User: What chemical problem does this site on a bacterial Smr domain-containing protein pose for a nanobody?

The target sequence is: MDPVIIPIDGVLDLHTFAPGELKDLMHDYIDACLEAGIHDLRIIHGKGSGVMRARVRSLLKKDPRVAAVEDAPADAGGWGATLVRLNRT

The starting nanobody is: DVQLVESGGGLVQAGGSLRLSCAASGFTFSKSNMYWGRQAPGKGREWVSGINPTGNVAYYASSVKGRFTISRDNAKNTLYLQMNNLKPEDTALYYCATKIRRPDNPYADIDYWGQGTQVTVSS

Backbone model:
Amino acid sequence: MDPVIIPIDGVLDLHTFAPGELKDLMHDYIDACLEAGIHDLRIIHGKGSGVMRARVRSLLKKDPRVAAVEDAPADAGGWGATLVRLNRT
Amino acid sequence: DVQLVESGGGLVQAGGSLRLSCAASGFTFSKSNMYWGRQAPGKGREWVSGINPTGNVAYYASSVKGRFTISRDNAKNTLYLQMNNLKPEDTALYYCATKIRRPDNPYADIDYWGQGTQVTVSS
Repeated sequence: MDPVIIPIDGVLDLHTFAPGELKDLMHDYIDACLEAGIHDLRIIHGKGSGVMRARVRSLLKKDPRVAAVEDAPADAGGWGATLVRLNRT
Repeated sequence: DVQLVESGGGLVQAGGSLRLSCAASGFTFSKSNMYWGRQAPGKGREWVSGINPTGNVAYYASSVKGRFTISRDNAKNTLYLQMNNLKPEDTALYYCATKIRRPDNPYADIDYWGQGTQVTVSS
């Protein structure tokens, strides 16, 4: 099976991942972004039943590398996406 | 003691290909994230690509996406980077790396690096 390919460009689309995969994926994506000098992220989790959104936001709020977590404005995905600002340190 | 040994670098013309290898020892390779980075003369280090422990998720910097392919062979404890359509700006010392999560703090990783292998792309 070919690997899932994730570009490190600040936009992470989670629609191909199961909720159980999120903790390690989010940790690794944030590491890669920090190494690439990217501190403003948009996490696309979908609107659905809200399970993915809640899990994403819970993981982000526990992560000490995260400075801010915000709802996306309507033109950036609204409730289907979350904006993240990472600490520069 | 963690050891990472890169090989496969060399001189290649623009448009050419190289395959880098990284032999790993001293840690549980199959449970570790692996990365490639590079450093051109007079420049800071640049993250290039990463791969998760099972190899089913691969990450790429936008500057190399579509040209480079990261892979791993957990049976051989070896990390690879296939570099196609090489450009003069790809000229750098390429090194493999791992971050090992601390047991007492999963957000405080310890970084380990190889010595690197030189890739030189002529125009």

Advisor: It must pair with an exposed strand, cover the hydrophobic patch beside it and accommodate an acidic helix. The target's strand spans V4 to P7, the patch includes I6, I8, L25 and Y29, and the helix carries D24, D28, D31 and E35.

The binder's N56, A58 and Y60 form backbone hydrogen bonds along the strand, while Y59 and framework W47 cover nearby side chains. Its CDR3 meets the helix with both basic and acidic residues. Numbering is sequential along each chain and follows no antibody scheme. Every structure, gain and loss described here is a computational estimate, not a measurement.

User: Trial 1 makes P106E and D111T in CDR3. What happens?

Advisor: Predicted affinity rises. The binder's E106 keeps proline's backbone hydrogen bond to target H27 and adds a salt bridge to K23. Binder D111 lies near the similarly charged target E35, whereas T111 has no lasting contact. Binder K99 also trades packing against E35 for packing and a salt bridge with D31. Better charge matching is a likely reason, though neither mutation is isolated. Both enter the working design.

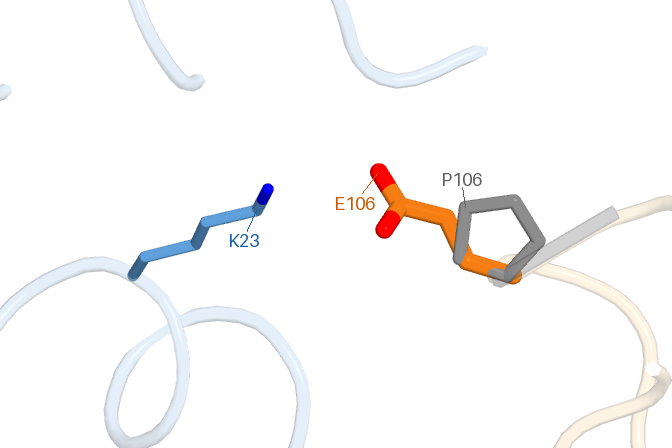
P106E beside target K23, with the old side chain gray, the new one orange and target residues blue. These views use one predicted model apiece and draw its polar contacts as dashes; only those that persist from model to model count as bonds in the text.

User: How about R101H with D109L in trial 2?

Advisor: The pair is far inferior by the score and is dropped. Binder R101 forms salt bridges with target D24 and D28, and both rests against and hydrogen-bonds to H27. A shorter, mostly neutral histidine probably cannot replace that, even though D109L removes an acid near target D31. The variant has no reliable placement, so its contacts are unknown.

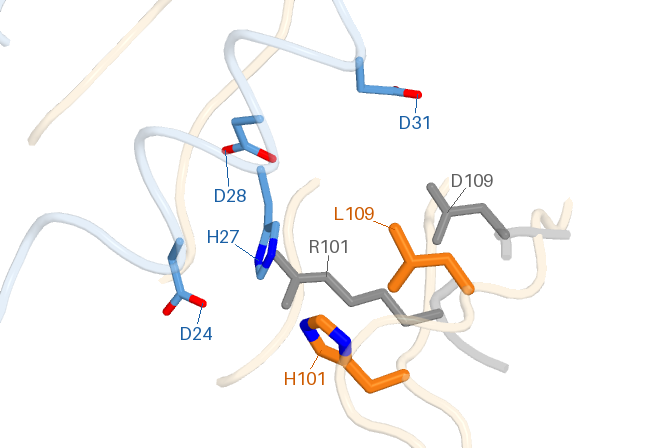
R101H and D109L with target D24, H27, D28 and D31.

User: Trial 3 combines I100F and D109T.

Advisor: The modelled interface improves, and both mutations join the working design. Binder position 100 has no persistent target contact with either side chain. T109 only grazes target H27 and D31, but removes the negative charge beside D31. Relief of repulsion is plausible, although an effect of F100 on loop shape cannot be excluded.

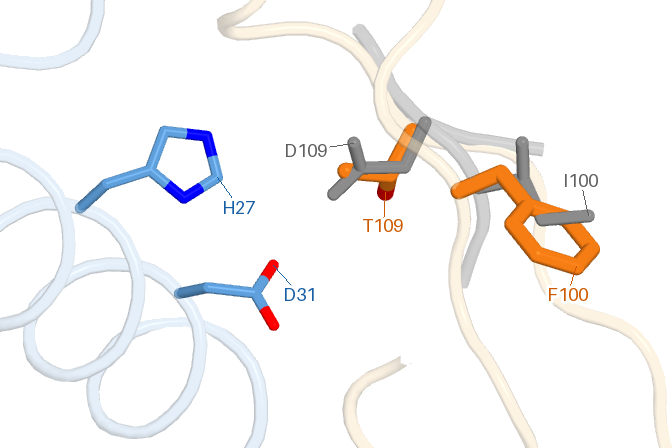
D109T and I100F with target H27 and D31.

User: What do E106P and T109Y do in trial 4?

Advisor: Predicted affinity falls sharply, so the working design stands. Restoring the binder's proline removes the salt bridge to target K23. Y109 lies against target D24 and H27 and hydrogen-bonds to D24. Meanwhile, binder N33 switches from D28 to D24, and Y59 loses L25 and Y29. The bulky tyrosine may make its contacts by shifting the binder off the hydrophobic patch.

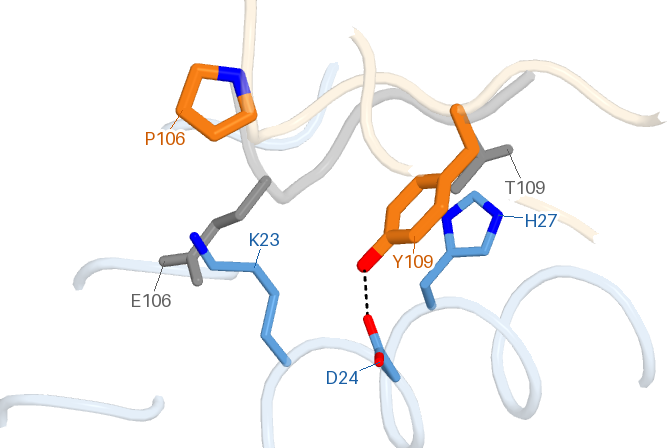
T109Y and E106P with target K23, D24 and H27, the old binder overlaid on the new pose.

User: Trial 5 puts N33F in CDR1 and Y59R in CDR2.

Advisor: This is predicted to be strongly deleterious. Binder F33 trades a hydrogen bond to target D28 for packing against D24 and D28. R59 forms a salt bridge with D28 and touches I8 and A32, but gives up tyrosine's contacts with I6, L25 and Y29. Binder Y60 also loses its backbone bonds to I6 and I8. The new charge pair apparently cannot repay the disrupted packing and strand pairing.

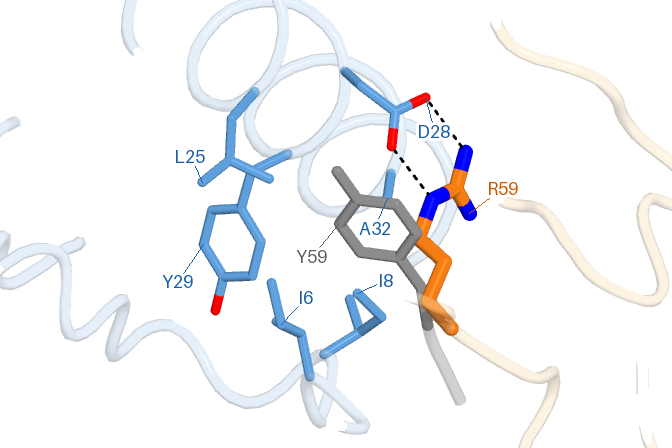
Y59R with target I6, I8, L25, D28, Y29 and A32.

User: And N56L with Y107Q in trial 6?

Advisor: The modelled interface deteriorates severely, with no dependable pose. In the working design, N56 bonds to target V4 through its backbone, which leucine could in principle preserve. Binder Y107 nestles against target H27, D63, P64 and R65. Losing that broad aromatic surface is the likelier cause, though the pair cannot be separated.

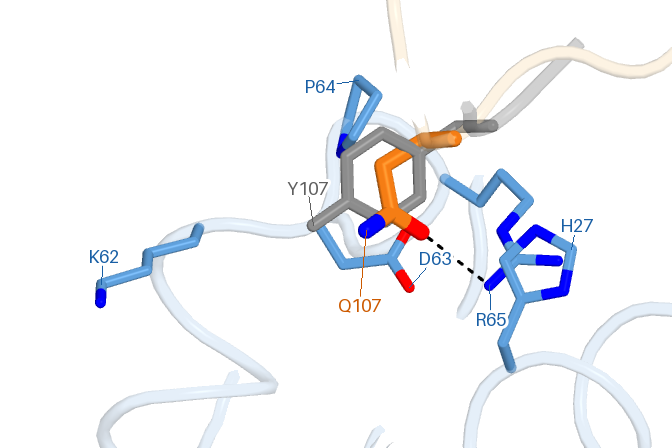
Y107Q with target H27, K62, D63, P64 and R65.

User: Trial 7 introduces tyrosines through N56Y and R101Y.

Advisor: They are predicted to diminish binding greatly. Binder Y56 retains the backbone bond to target V4 and adds contact with M1. Y101 lies against K23 and H27 and hydrogen-bonds to D24, but cannot reproduce arginine's salt bridges. The binder also loses the N33 bond to D28, Y59 packing with Y29 and the Y60 bond to I6. This suggests that a ring is a poor substitute for positive charge beside these acids.

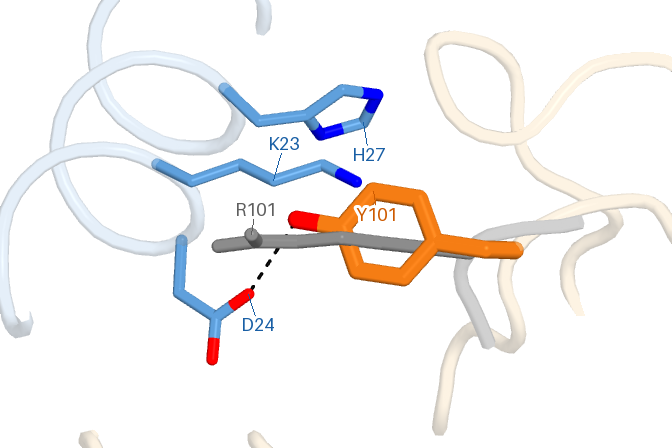
R101Y with target K23, D24 and H27, the old binder overlaid on the new pose.

User: What follows from Y59K and T109L in trial 8?

Advisor: By the score, the variant is far inferior, and its position on the target is uncertain. Y59K puts a charge where the binder's ring covers target I6, I8, L25 and Y29, which is probably costly. T109L removes a hydroxyl near target H27 and D31 and may contribute.

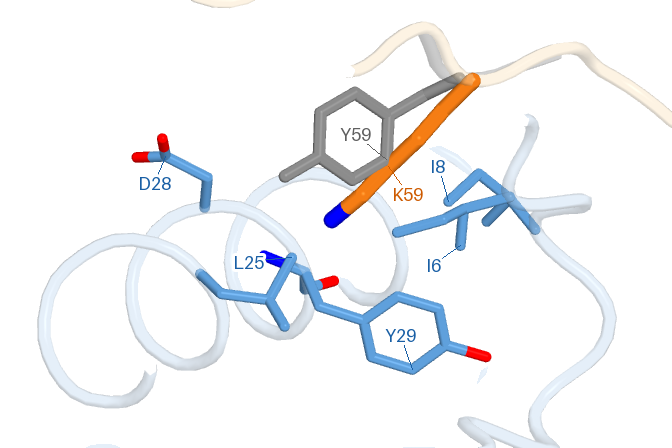
Y59K with target I6, I8, L25, D28 and Y29, the variant overlaid on the earlier design's pose.

User: Trial 9 changes neighbours, A58K and Y59A.

Advisor: Predicted affinity falls steeply. Binder K58 keeps the backbone bonds to target V4 and I6 and packs against I5 as well as P3. A59 still touches I6 and I8 but no longer reaches L25 or Y29, and binder R101 loses its hydrogen bond to H27. Strand pairing seems insufficient without a side chain spanning across to the helix.

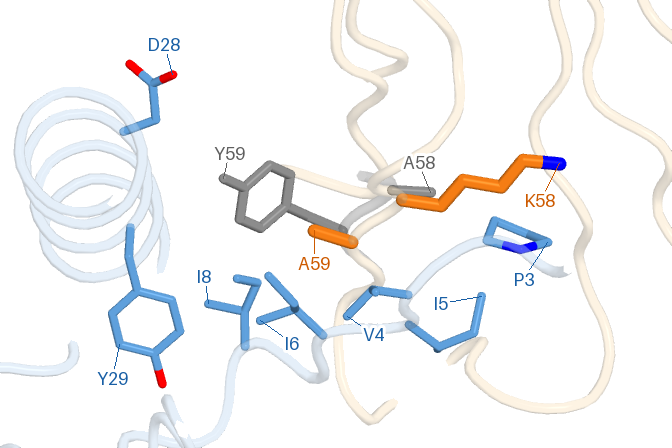
A58K and Y59A with target P3 to I6, I8, D28 and Y29.

User: How does trial 10 fare with N33S and G55R?

Advisor: It is much inferior by the score. Binder S33 preserves the hydrogen bond to target D28. Where G55 only brushes P3, R55 bonds to the T16 backbone, lies against F17 and E21, and forms a salt bridge with E21. Binder K65 loses contact with target P7, but the contacts do not explain so large a decline.

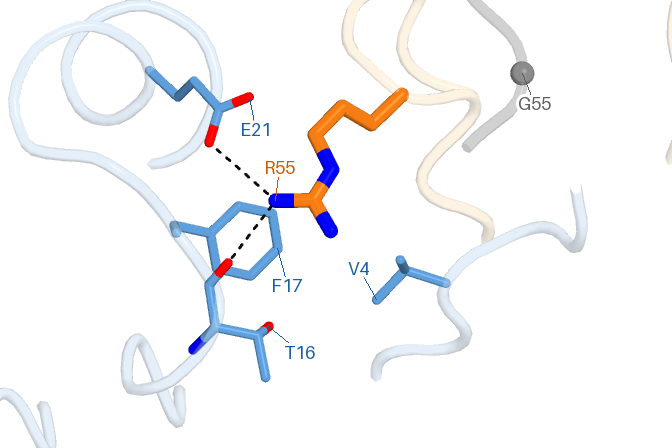
G55R with target V4, T16, F17 and E21, the old binder overlaid on the new pose.

User: Trial 11 pairs Y59L with Y107D.

Advisor: The modelled interface deteriorates. Binder L59 retains contact with target I6, I8, L25 and Y29, suggesting that leucine can do some of tyrosine's job. D107 gains a salt bridge to K23 but abandons the surface formed by H27 and D63 to R65. Among other shifts, binder K99 loses its salt bridge to E35, and Y35 replaces N33 in bonding to D28. The lost aromatic packing may outweigh the new charge pair.

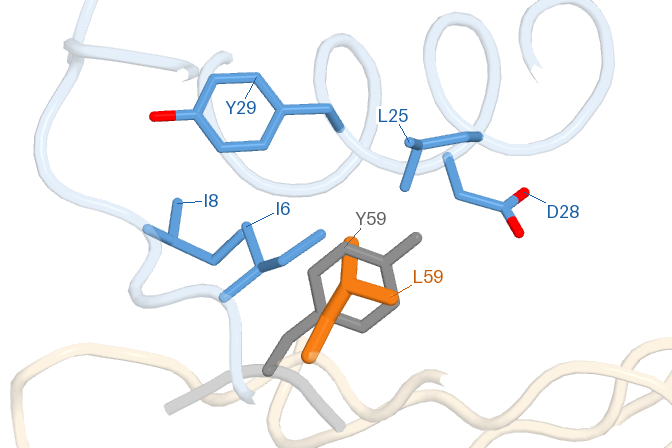
Y59L with target I6, I8, L25, D28 and Y29.

User: What about V57L and K99R in trial 12?

Advisor: Together they are predicted to be highly deleterious, and no trustworthy pose emerges. In the working design, V57 rests on target I6, while K99 forms salt bridges with D31 and E35. Both mutations preserve chemical class, so size or shape may matter at one or both positions.

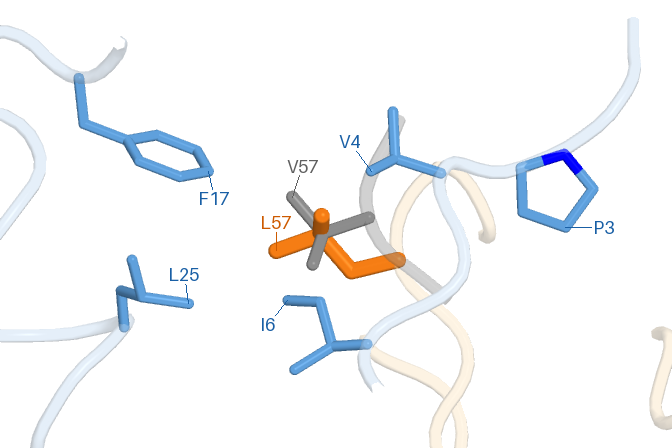
V57L with target P3, V4, I6, F17 and L25.

User: Trial 13 makes N33Y and Y59I.

Advisor: A large fall in predicted affinity follows, and the binder cannot be placed with confidence. Tyrosine may be too bulky where binder N33 bonds to target D28. Isoleucine remains hydrophobic, but branches near the backbone and may fit poorly between target I6 and Y29. Either could be responsible.

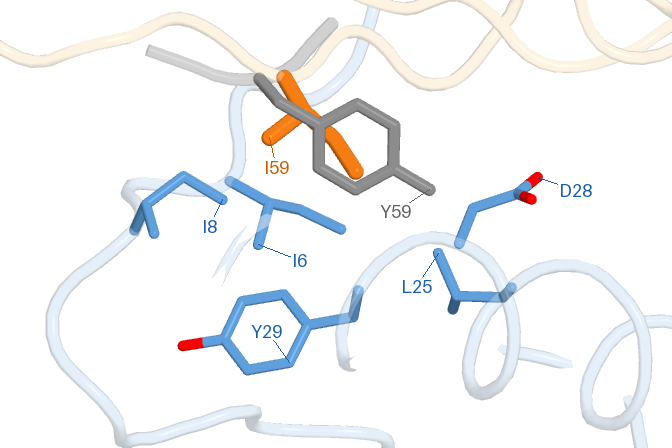
Y59I with target I6, I8, L25, D28 and Y29.

User: And trial 14, with A58V and R101Q?

Advisor: The modelled interface deteriorates markedly. Binder V58 keeps its strand pairing and adds contact with target I5. Q101 merely skims K23 and D24, losing arginine's salt bridges and its hold on H27. The binder's E106 backbone bond to H27 and K65 contact with P7 also disappear. Removing the positive charge is the more likely culprit.

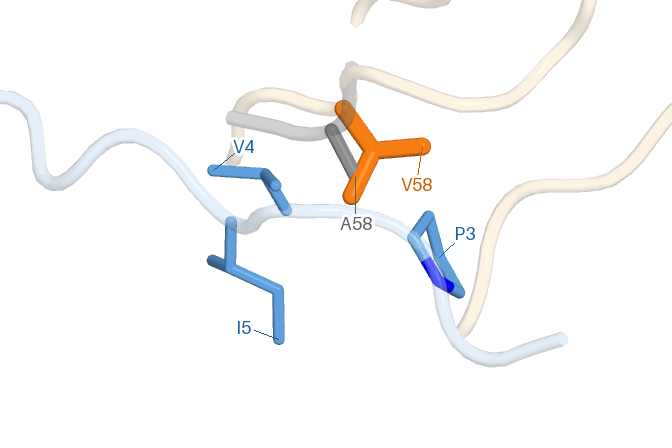
A58V with target P3, V4 and I5.

User: Trial 15 brings V57Y and A58Y into CDR2.

Advisor: These are predicted to diminish binding. Binder Y57 extends beyond target I6 to V4, F17 and L25 and hydrogen-bonds to D28. Y58 keeps its backbone bonds and adds I5. However, binder W47 loses I8 and A32, and Y59 loses L25. The added rings may displace existing packing, despite new hydrogen bonds from W47 to target E35 and N56 to target E21.

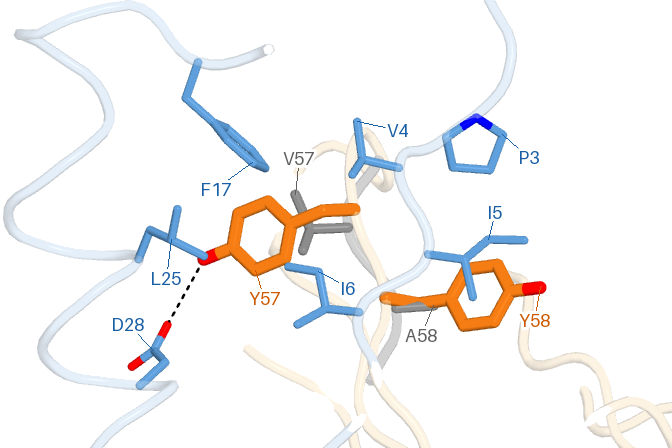
V57Y and A58Y with target P3 to I6, F17, L25 and D28.

User: What comes of Y35R and R101A in trial 16?

Advisor: Predicted affinity falls a long way. Binder Y35 scarcely reaches target D31, whereas R35 forms salt bridges with D31 and E35. A101, though, has no stable contact in place of arginine's with D24, H27 and D28. A positive charge farther along the helix apparently does not compensate.

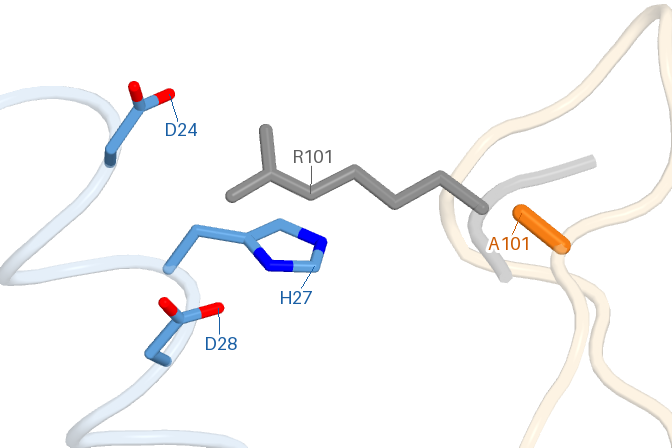
R101A with target D24, H27 and D28.

User: Trial 17 combines R101Q and Y107H.

Advisor: The result is far inferior by the score, with no reliable pose. Glutamine removes the binder's charge facing target D24 and D28, while histidine offers a smaller, more polar ring to H27 and D63 to R65. Weakening both CDR3 anchors is a plausible explanation, consistent with the other replacements at these positions.

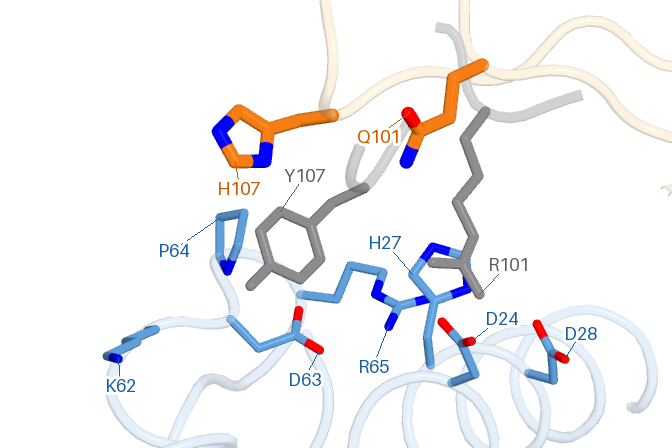
Y107H and R101Q with target D24, H27, D28 and K62 to R65, the variant overlaid on the earlier design's pose.

User: Which design is best overall?

Advisor: The working design from trial 3, carrying I100F, P106E, D109T and D111T. It is far superior to the start by the score, and its interface is predicted with confidence.

Its sequence is: DVQLVESGGGLVQAGGSLRLSCAASGFTFSKSNMYWGRQAPGKGREWVSGINPTGNVAYYASSVKGRFTISRDNAKNTLYLQMNNLKPEDTALYYCATKFRRPDNEYATITYWGQGTQVTVSS

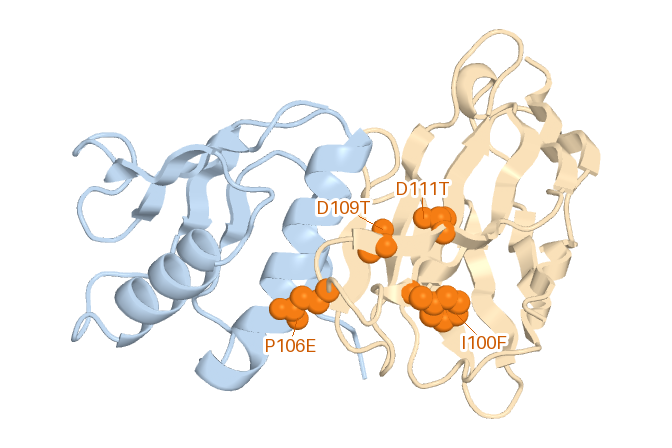
The final complex, with the target pale blue, the binder pale orange and side chains that differ from the start as orange spheres.

User: So what does this target want from a binder?

Advisor: The predictions favor backbone pairing with the target's strand through binder positions 56, 58 and 60, supported by hydrophobic packing from W47, V57 and Y59. Position 59 appears to need a large, uncharged side chain reaching target L25 and Y29, and no variant replacing its tyrosine comes out ahead.

Along the helix, they favor matched charges: binder R101 against target D24 and D28, K99 against D31 and E35, and E106 against K23. Binder Y107 supplies an aromatic face for target H27 and the D63 to R65 loop, and N33 offers D28 a small polar partner. Small, neutral residues suit binder positions 109 and 111.

The predictions disfavor acids facing the target's acids, replacing R101 or Y107, and added bulk that gains contacts at the expense of existing packing. Because every trial changes two residues, these preferences for individual positions remain inferences.